User: A glycine sits in a short turn between two helices of my target, with an isoleucine and several leucines nearby. The protein is a phasin domain-containing protein from Massilia, and I have a 67-residue minibinder for that site.

Target sequence: MERDENKRQPSSNDGPAGQAGSSVDRLRPWRRISSQLVALIGESGFCALFGRALRTMAVRYEWLSVNAARKSIDGLLSELERDLAGAERAMADIANAELLNTFTRQLSTLIGEALTARLLAHATAPEQDGPEDVQEHK

Starting binder: SREQLEQVSEVMGVPATADGALAGLRELRRRVDAVERELGYAEATANARRQLDANEREMERVRAASQ

This is the structural model for those sequences.
Amino acid sequence: MERDENKRQPSSNDGPAGQAGSSVDRLRPWRRISSQLVALIGESGFCALFGRALRTMAVRYEWLSVNAARKSIDGLLSELERDLAGAERAMADIANAELLNTFTRQLSTLIGEALTARLLAHATAPEQDGPEDVQEHK
Amino acid sequence: SREQLEQVSEVMGVPATADGALAGLRELRRRVDAVERELGYAEATANARRQLDANEREMERVRAASQ
Repeated sequence: MERDENKRQPSSNDGPAGQAGSSVDRLRPWRRISSQLVALIGESGFCALFGRALRTMAVRYEWLSVNAARKSIDGLLSELERDLAGAERAMADIANAELLNTFTRQLSTLIGEALTARLLAHATAPEQDGPEDVQEHK
Repeated sequence: SREQLEQVSEVMGVPATADGALAGLRELRRRVDAVERELGYAEATANARRQLDANEREMERVRAASQ
């Protein structure tokens, strides 16, 4: 069921949503904040906090089908990306922003607003010439 | 509070008890200290330590009330 890969990717950005030309990478803030948070709460801590944020939103966003109990950052973010790509674009942006806000609010109760704000500011910074070049994908 | 205890327990992977949550908060403090040395967020990590102190005091209060 996989060889159809020679056509369009059935995962993200496929024909349904479609407007790939100017798409914003909705997962970039998540990848950036997770890479910083692993040192503080570990991959399992990130996944637990992410799952708590998902459960908080589940009533309002029933179309999010991410497995909140998943113990892998890559797994969680791949599922989130799939769900957001399948949703109407404005709704995907609203849901993603609300999930990030919920997550960071919960993080603040653990480590305070100042450190949370530092981590979030880096994760959501606009593209920059130098830093993007420097290995943000490491 | 109970909600805070459960959050700490899930995030830090410790038992959902006041003693477990206290152990988790103390471990998180050690990691904040390590991050400060590595990343140099001195003011932000000082704020994080104050938050962790407040969280520990609340969990001590929870523990005392349940004993």

How do they meet?

Model: The binder's three helices cover a hydrophobic patch beside that glycine, the target's Gly112, and reach several target arginines. Every structure and change in binding described here is computed, with none measured. Each round mutates the running best, which is initially the starting binder.

User: What happens with valine 11 to alanine plus leucine 28 to arginine?

Model: Val11 nestles among the target's Ile41, Gly45, Leu49 and Leu110, and Leu28 lies against its Leu40 and Ile111. The pair scores far below the start. No reliable bound arrangement emerges. Shrinking one hydrophobic side chain and putting a charge in place of another could each hurt, but their effects cannot be separated.

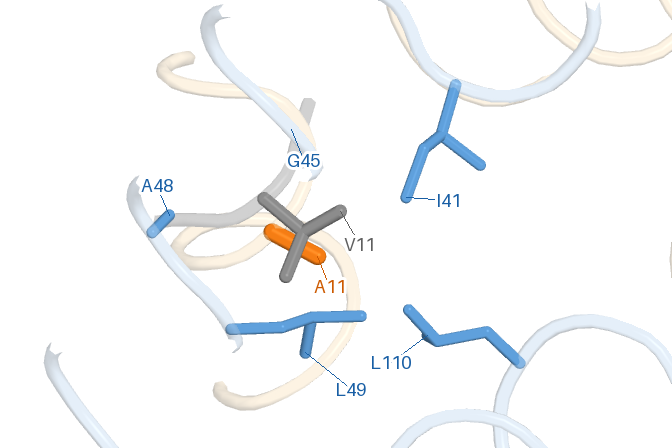
Valine 11 to alanine near target Ile41, Leu49 and Leu110, with the old side chain gray, the new one orange and target residues blue. Throughout, dashed lines are the polar contacts of just the one model drawn; the text follows the consensus of the predictions, so the two can differ.

User: And valine 35 to tryptophan?

Model: Val35, on the second helix, touches the target's Leu40. The modelled interaction gets weaker. Tryptophan keeps that contact and adds the target's Gln36, Leu115 and Leu119, so it touches more without helping, perhaps because the ring crowds the interface.

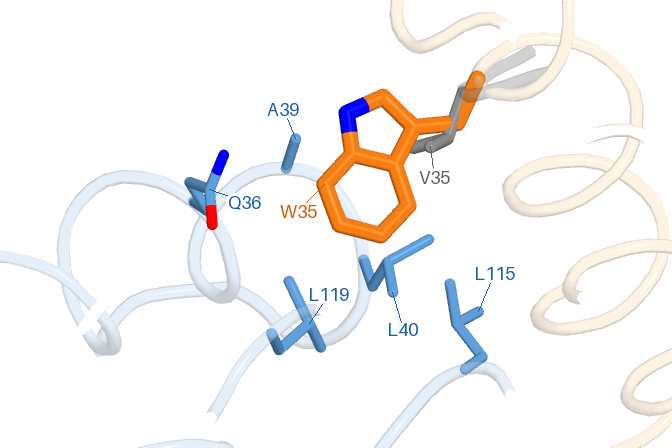
Valine 35 to tryptophan, with target Gln36, Leu40, Leu115 and Leu119.

User: What if that mutation comes with tyrosine 41 to phenylalanine?

Model: Val35 meets the target's Leu40, while Tyr41, in a binder loop, leans on the target's Arg118. This also scores below the start. Phenylalanine keeps the arginine contact, tryptophan reaches the same leucines, and the binder's Glu10 stops packing against target Arg52. The tryptophan probably remains the problem.

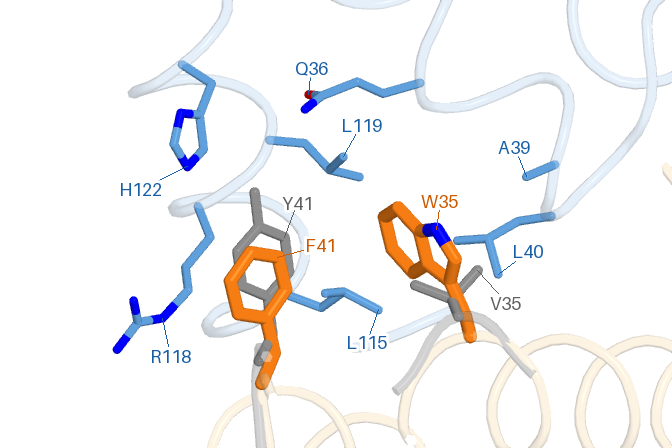
Valine 35 to tryptophan and tyrosine 41 to phenylalanine, with target Leu40, Leu115 and Arg118.

User: How about glutamate 6 to lysine?

Model: Glu6, on the first helix, only grazes the target's Arg52. The charge reversal is predicted to be harmless but brings no gain, so it is not kept. Lysine is just as peripheral, which may explain the tolerance, although the binder's Glu10 again loses its packing against that arginine.

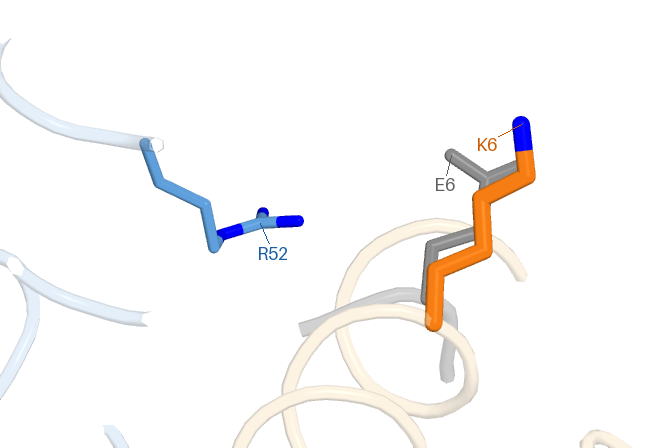
Glutamate 6 to lysine beside target Arg52.

User: And glutamate 6 to methionine with tyrosine 41 to alanine?

Model: The original residues skim the target's Arg52 and rest on its Arg118, respectively. The result scores about level with the start, which stays the running best. Methionine hardly engages, and alanine still meets Arg118, suggesting that the aromatic ring is dispensable.

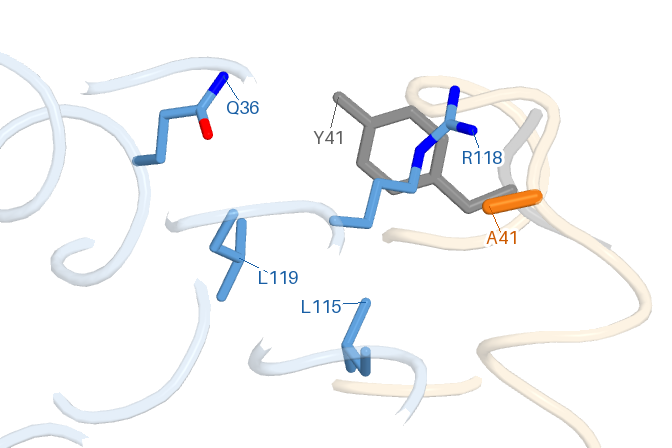
Tyrosine 41 to alanine, with target Leu115, Arg118 and Leu119.

User: What does leucine 52 to glycine do?

Model: Leu52, on the third helix, just brushes the target's Leu110. The mutation is predicted to diminish binding. Glycine makes no lasting contact, and although the binder's Leu28 now reaches Leu110, its Asn55 loses a hydrogen bond to that residue's backbone. Flexible glycine may loosen the helix that presents Asn55.

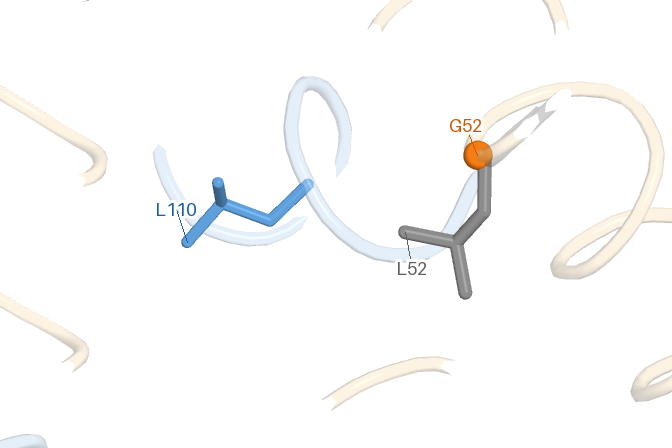
Leucine 52 to glycine beside target Leu110.

User: What about glutamine 4 to isoleucine with glutamate 56 to tryptophan?

Model: These sit on the first and third helices, and neither has a persistent target contact. The pair scores above the start and becomes the running best. Ile4 settles against the target's Thr109, which loses its hydrogen bond from the binder's Gln7, while Trp56 finds no steady partner. The new packing is a plausible reason, but neither mutation is tested alone.

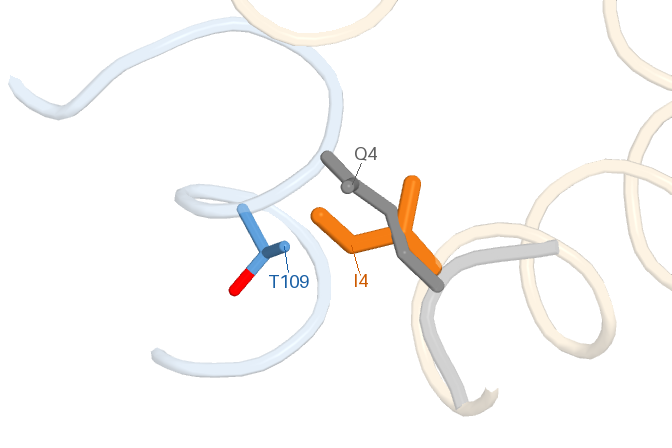
Glutamine 4 to isoleucine beside target Thr109.

User: And alanine 48 to serine?

Model: Ala48, on the third helix, sits against the target's Ile111 and Leu115. The modelled interaction gets stronger, and serine is carried forward. It keeps the Leu115 contact and hydrogen-bonds to the backbone of Ile111. A hydroxyl apparently satisfies a backbone group at the target's turn while adding little bulk.

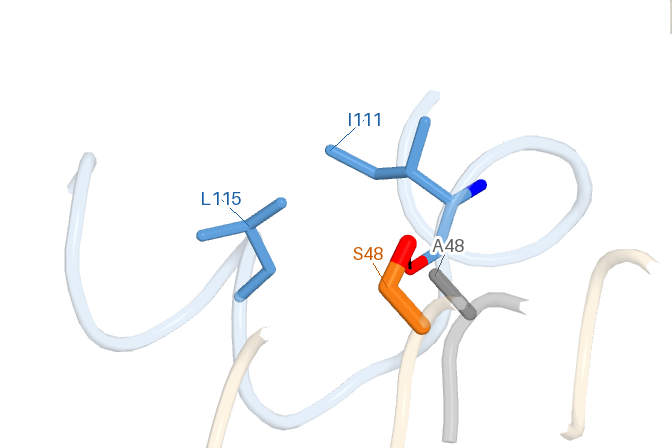
Alanine 48 to serine, with target Ile111 and Leu115.

User: How does valine 35 to tryptophan fare on this running best?

Model: Val35 now makes only glancing contact with the target's Leu40 and Leu115. This time the mutation is predicted to be very harmful. The ring again spans the target's Gln36, Leu40, Leu115 and Leu119, and its bulk may keep the neighboring helices from seating well.

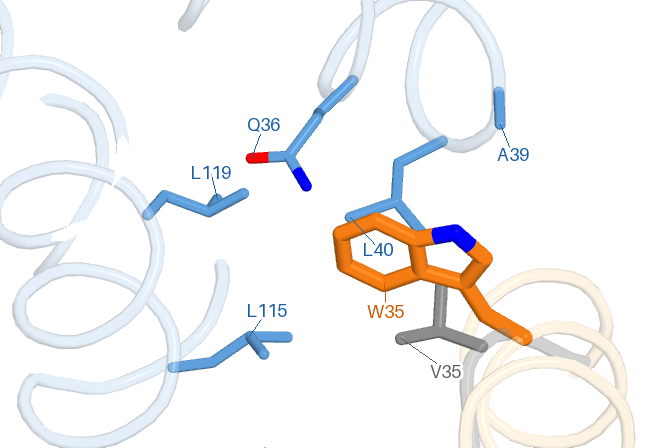
Valine 35 to tryptophan among target Gln36, Leu40, Leu115 and Leu119.

User: What about alanine 44 to methionine?

Model: Ala44, on the third helix, rests on the target's Ala114 and Leu115. Methionine scores far below the running best. It also reaches target Arg118, which gains a hydrogen bond from the binder's Tyr41. However, the binder's Ser48 loses Leu115 and its Asn55 loses the backbone bond to target Leu110, as though the longer side chain props the helix away.

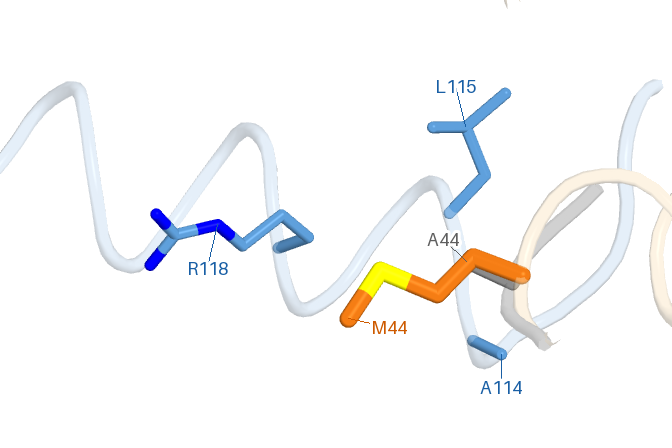
Alanine 44 to methionine, with target Ala114, Leu115 and Arg118.

User: And serine 48 to glutamine?

Model: Ser48 bonds to the backbone of the target's Ile111 and touches its Leu115. The modelled interaction becomes much weaker. The binder cannot be placed with confidence; glutamine can form hydrogen bonds too, but is probably too long for this space.

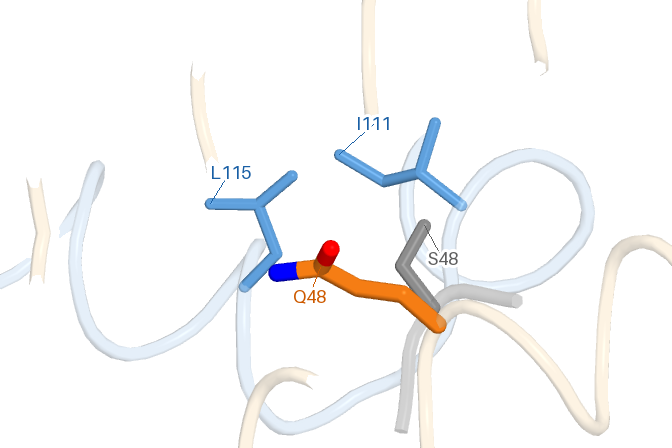
Serine 48 to glutamine, with target Ile111 and Leu115.

User: What does valine 35 to threonine do?

Model: Val35 lightly touches the target's Leu40 and Leu115. The swap is predicted to be harmful. Threonine retains only a faint contact with Leu40. Since it is about valine's size, the likely cost is a polar group in hydrophobic surroundings.

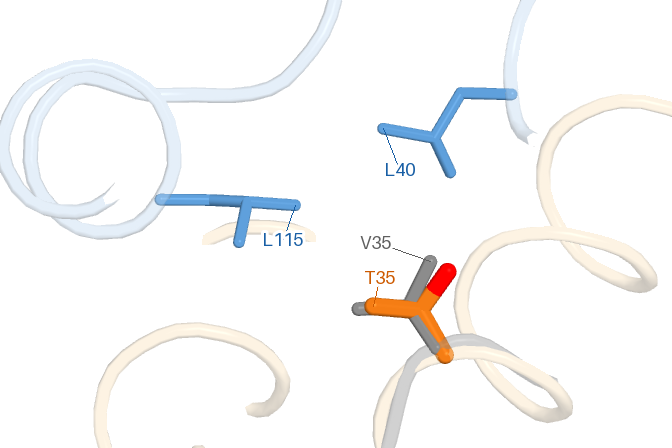
Valine 35 to threonine, with target Leu40 and Leu115.

User: How about glutamate 10 to valine?

Model: Glu10, on the first helix, lies along the target's Arg52 and forms salt bridges with both its Arg52 and Arg55. This round scores below the running best. Valine touches target Ala48 instead, which presumably cannot make up for the lost charge pairing.

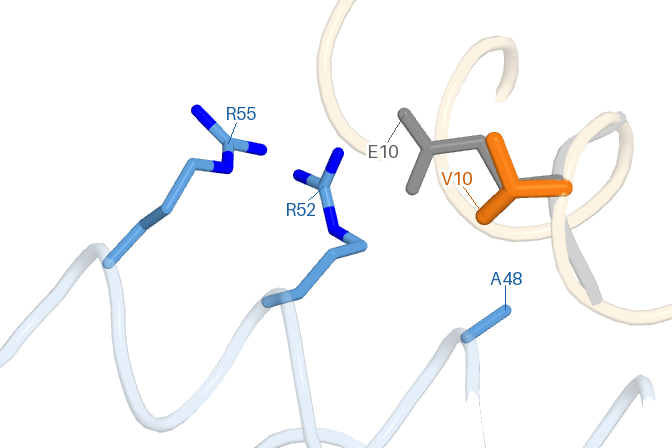
Glutamate 10 to valine, with target Ala48, Arg52 and Arg55.

User: And serine 48 to isoleucine?

Model: The serine has its backbone bond to the target's Ile111 and its contact with Leu115. Isoleucine is predicted to diminish binding sharply. Again there is no trustworthy bound arrangement. With polar glutamine and nonpolar isoleucine both faring badly, size looks like the limit here.

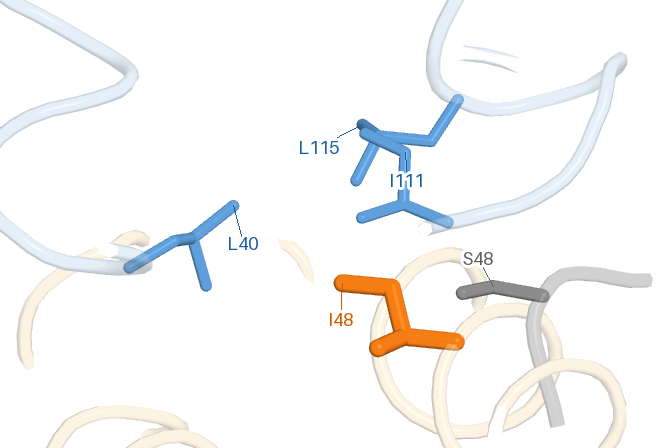
Serine 48 to isoleucine, with target Leu40, Ile111 and Leu115.

User: What happens with asparagine 55 to histidine?

Model: Asn55, on the third helix, hydrogen-bonds to the backbone of the target's Thr109 and Leu110. Histidine is predicted to boost binding and joins the running best. It keeps both bonds, while the binder's Gln51 gains one to the Thr109 backbone and its Leu28 shifts from target Ile111 to Leu110. The ring may seat the binder better around the end of this target helix.

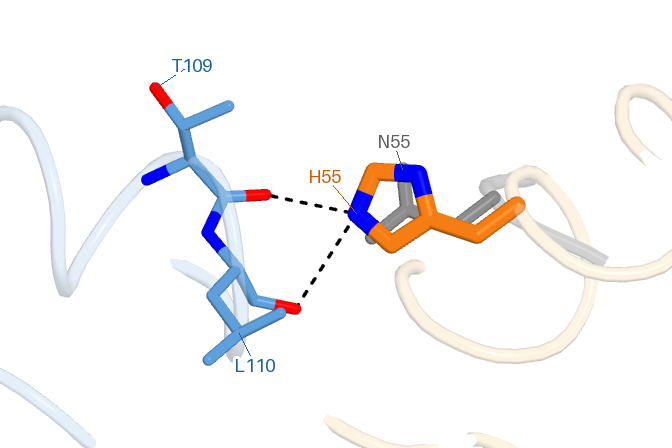
Asparagine 55 to histidine, with target Thr109 and Leu110.

User: What about isoleucine 4 to alanine with arginine 31 to leucine?

Model: Ile4 now only skims the target's Thr109. Arg31, on the second helix, lies against target Leu40 and hydrogen-bonds to its backbone. Together the mutations score far below the running best. Ala4 has no stable contact, Leu31 touches Leu40 without the bond, and the binder's Leu28 regains target Ile111. The missing hydrogen bond is a reasonable suspect, though this round does not isolate it.

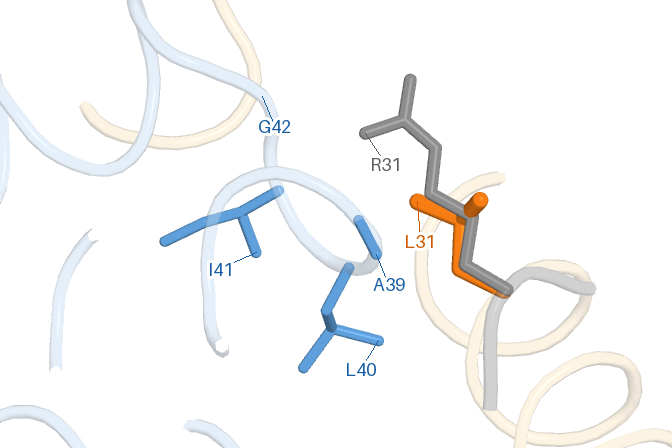
Arginine 31 to leucine, with target Ala39, Leu40, Ile41 and Gly42.

User: And glutamine 7 to aspartate with leucine 52 to tryptophan?

Model: Gln7, on the first helix, bonds to the backbone of the target's Gln106 and rests on its Leu110, which the binder's Leu52 scarcely reaches. The combination is predicted to be very harmful. Its placement is too uncertain to read contacts from. Aspartate may be too short for the bond, tryptophan too large for the space, or both.

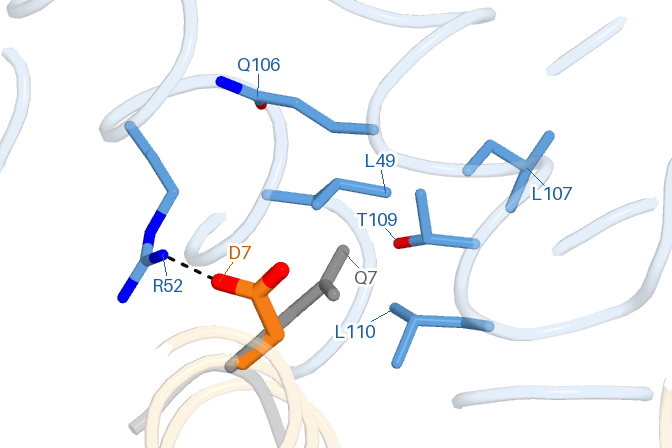
Glutamine 7 to aspartate, with target Arg52, Gln106, Thr109 and Leu110.

User: How do alanine 44 to serine and threonine 45 to valine fare?

Model: Both third-helix residues touch the target's Leu115, and Ala44 also meets its Ala114. The modelled interaction gets weaker. Ser44 keeps its contacts and adds a hydrogen bond to the Ala114 backbone, but Val45 loses steady contact. That loss may outweigh the bond, though either mutation could be responsible.

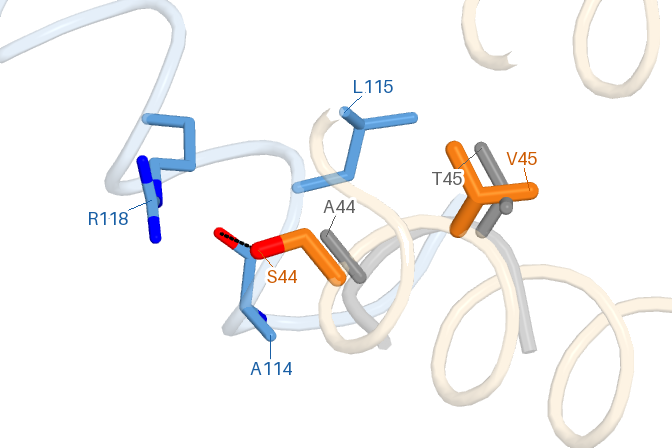
Alanine 44 to serine and threonine 45 to valine, with target Ala114 and Leu115.

User: And valine 11 to leucine?

Model: Val11, on the first helix, fits among the target's Ile41, Gly45, Leu49 and Leu110. Leucine scores below the running best. It keeps all but Leu110, which the binder's Leu28 also loses, and the binder's Gln7 no longer bonds to target Gln106. The larger side chain seems to nudge its neighbors out of position.

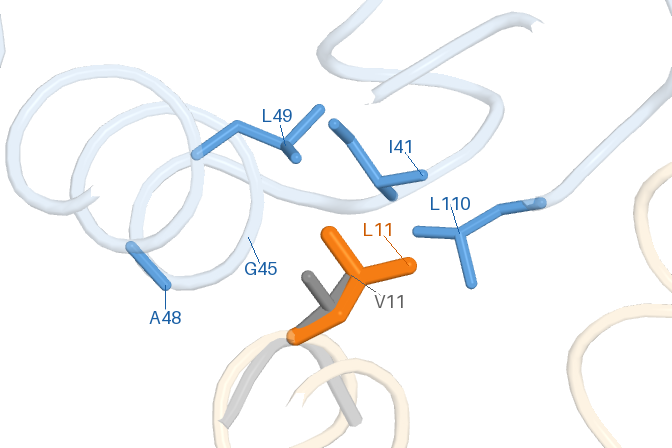
Valine 11 to leucine, with target Ile41, Gly45, Leu49 and Leu110.

User: Which design comes out best, and what does this target want?

Model: The overall best carries glutamine 4 to isoleucine, alanine 48 to serine, asparagine 55 to histidine and glutamate 56 to tryptophan. It scores far above the start, with a confidently predicted interface.

Final binder: SREILEQVSEVMGVPATADGALAGLRELRRRVDAVERELGYAEATANSRRQLDAHWREMERVRAASQ

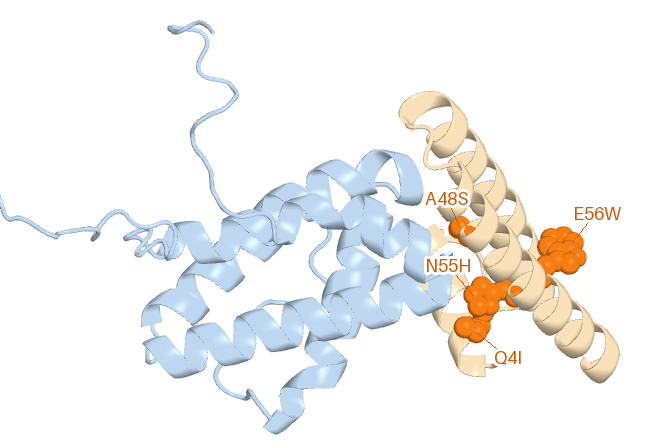
The final complex, with the target pale blue, the binder pale orange and the side chains that differ from the start as orange spheres.

The predictions favor a snug hydrophobic fit surrounded by hydrogen bonds to the target's backbone. The binder's Val11 and Leu28 cover the patch around target Leu40, Ile41 and Leu110, with valine preferred over leucine at position 11. The binder's Ser48, Gln51 and His55 bond to the target backbone from Thr109 to Ile111, while its Gln7 and Arg31 do so at target Gln106 and Leu40. An acidic side chain at binder position 10 suits the target's Arg52 and Arg55.

Near the target's Leu115, the predictions favor compact binder residues: alanine at 44, serine at 48 and nonpolar valine at 35. Binder positions 6 and 41 appear tolerant, and Ile4 and Trp56 are supported only as a pair. The changes to avoid are glycine at binder position 52, loss of the salt bridges, and extra bulk at 35, 44 or 48, even when a larger side chain touches more of the target.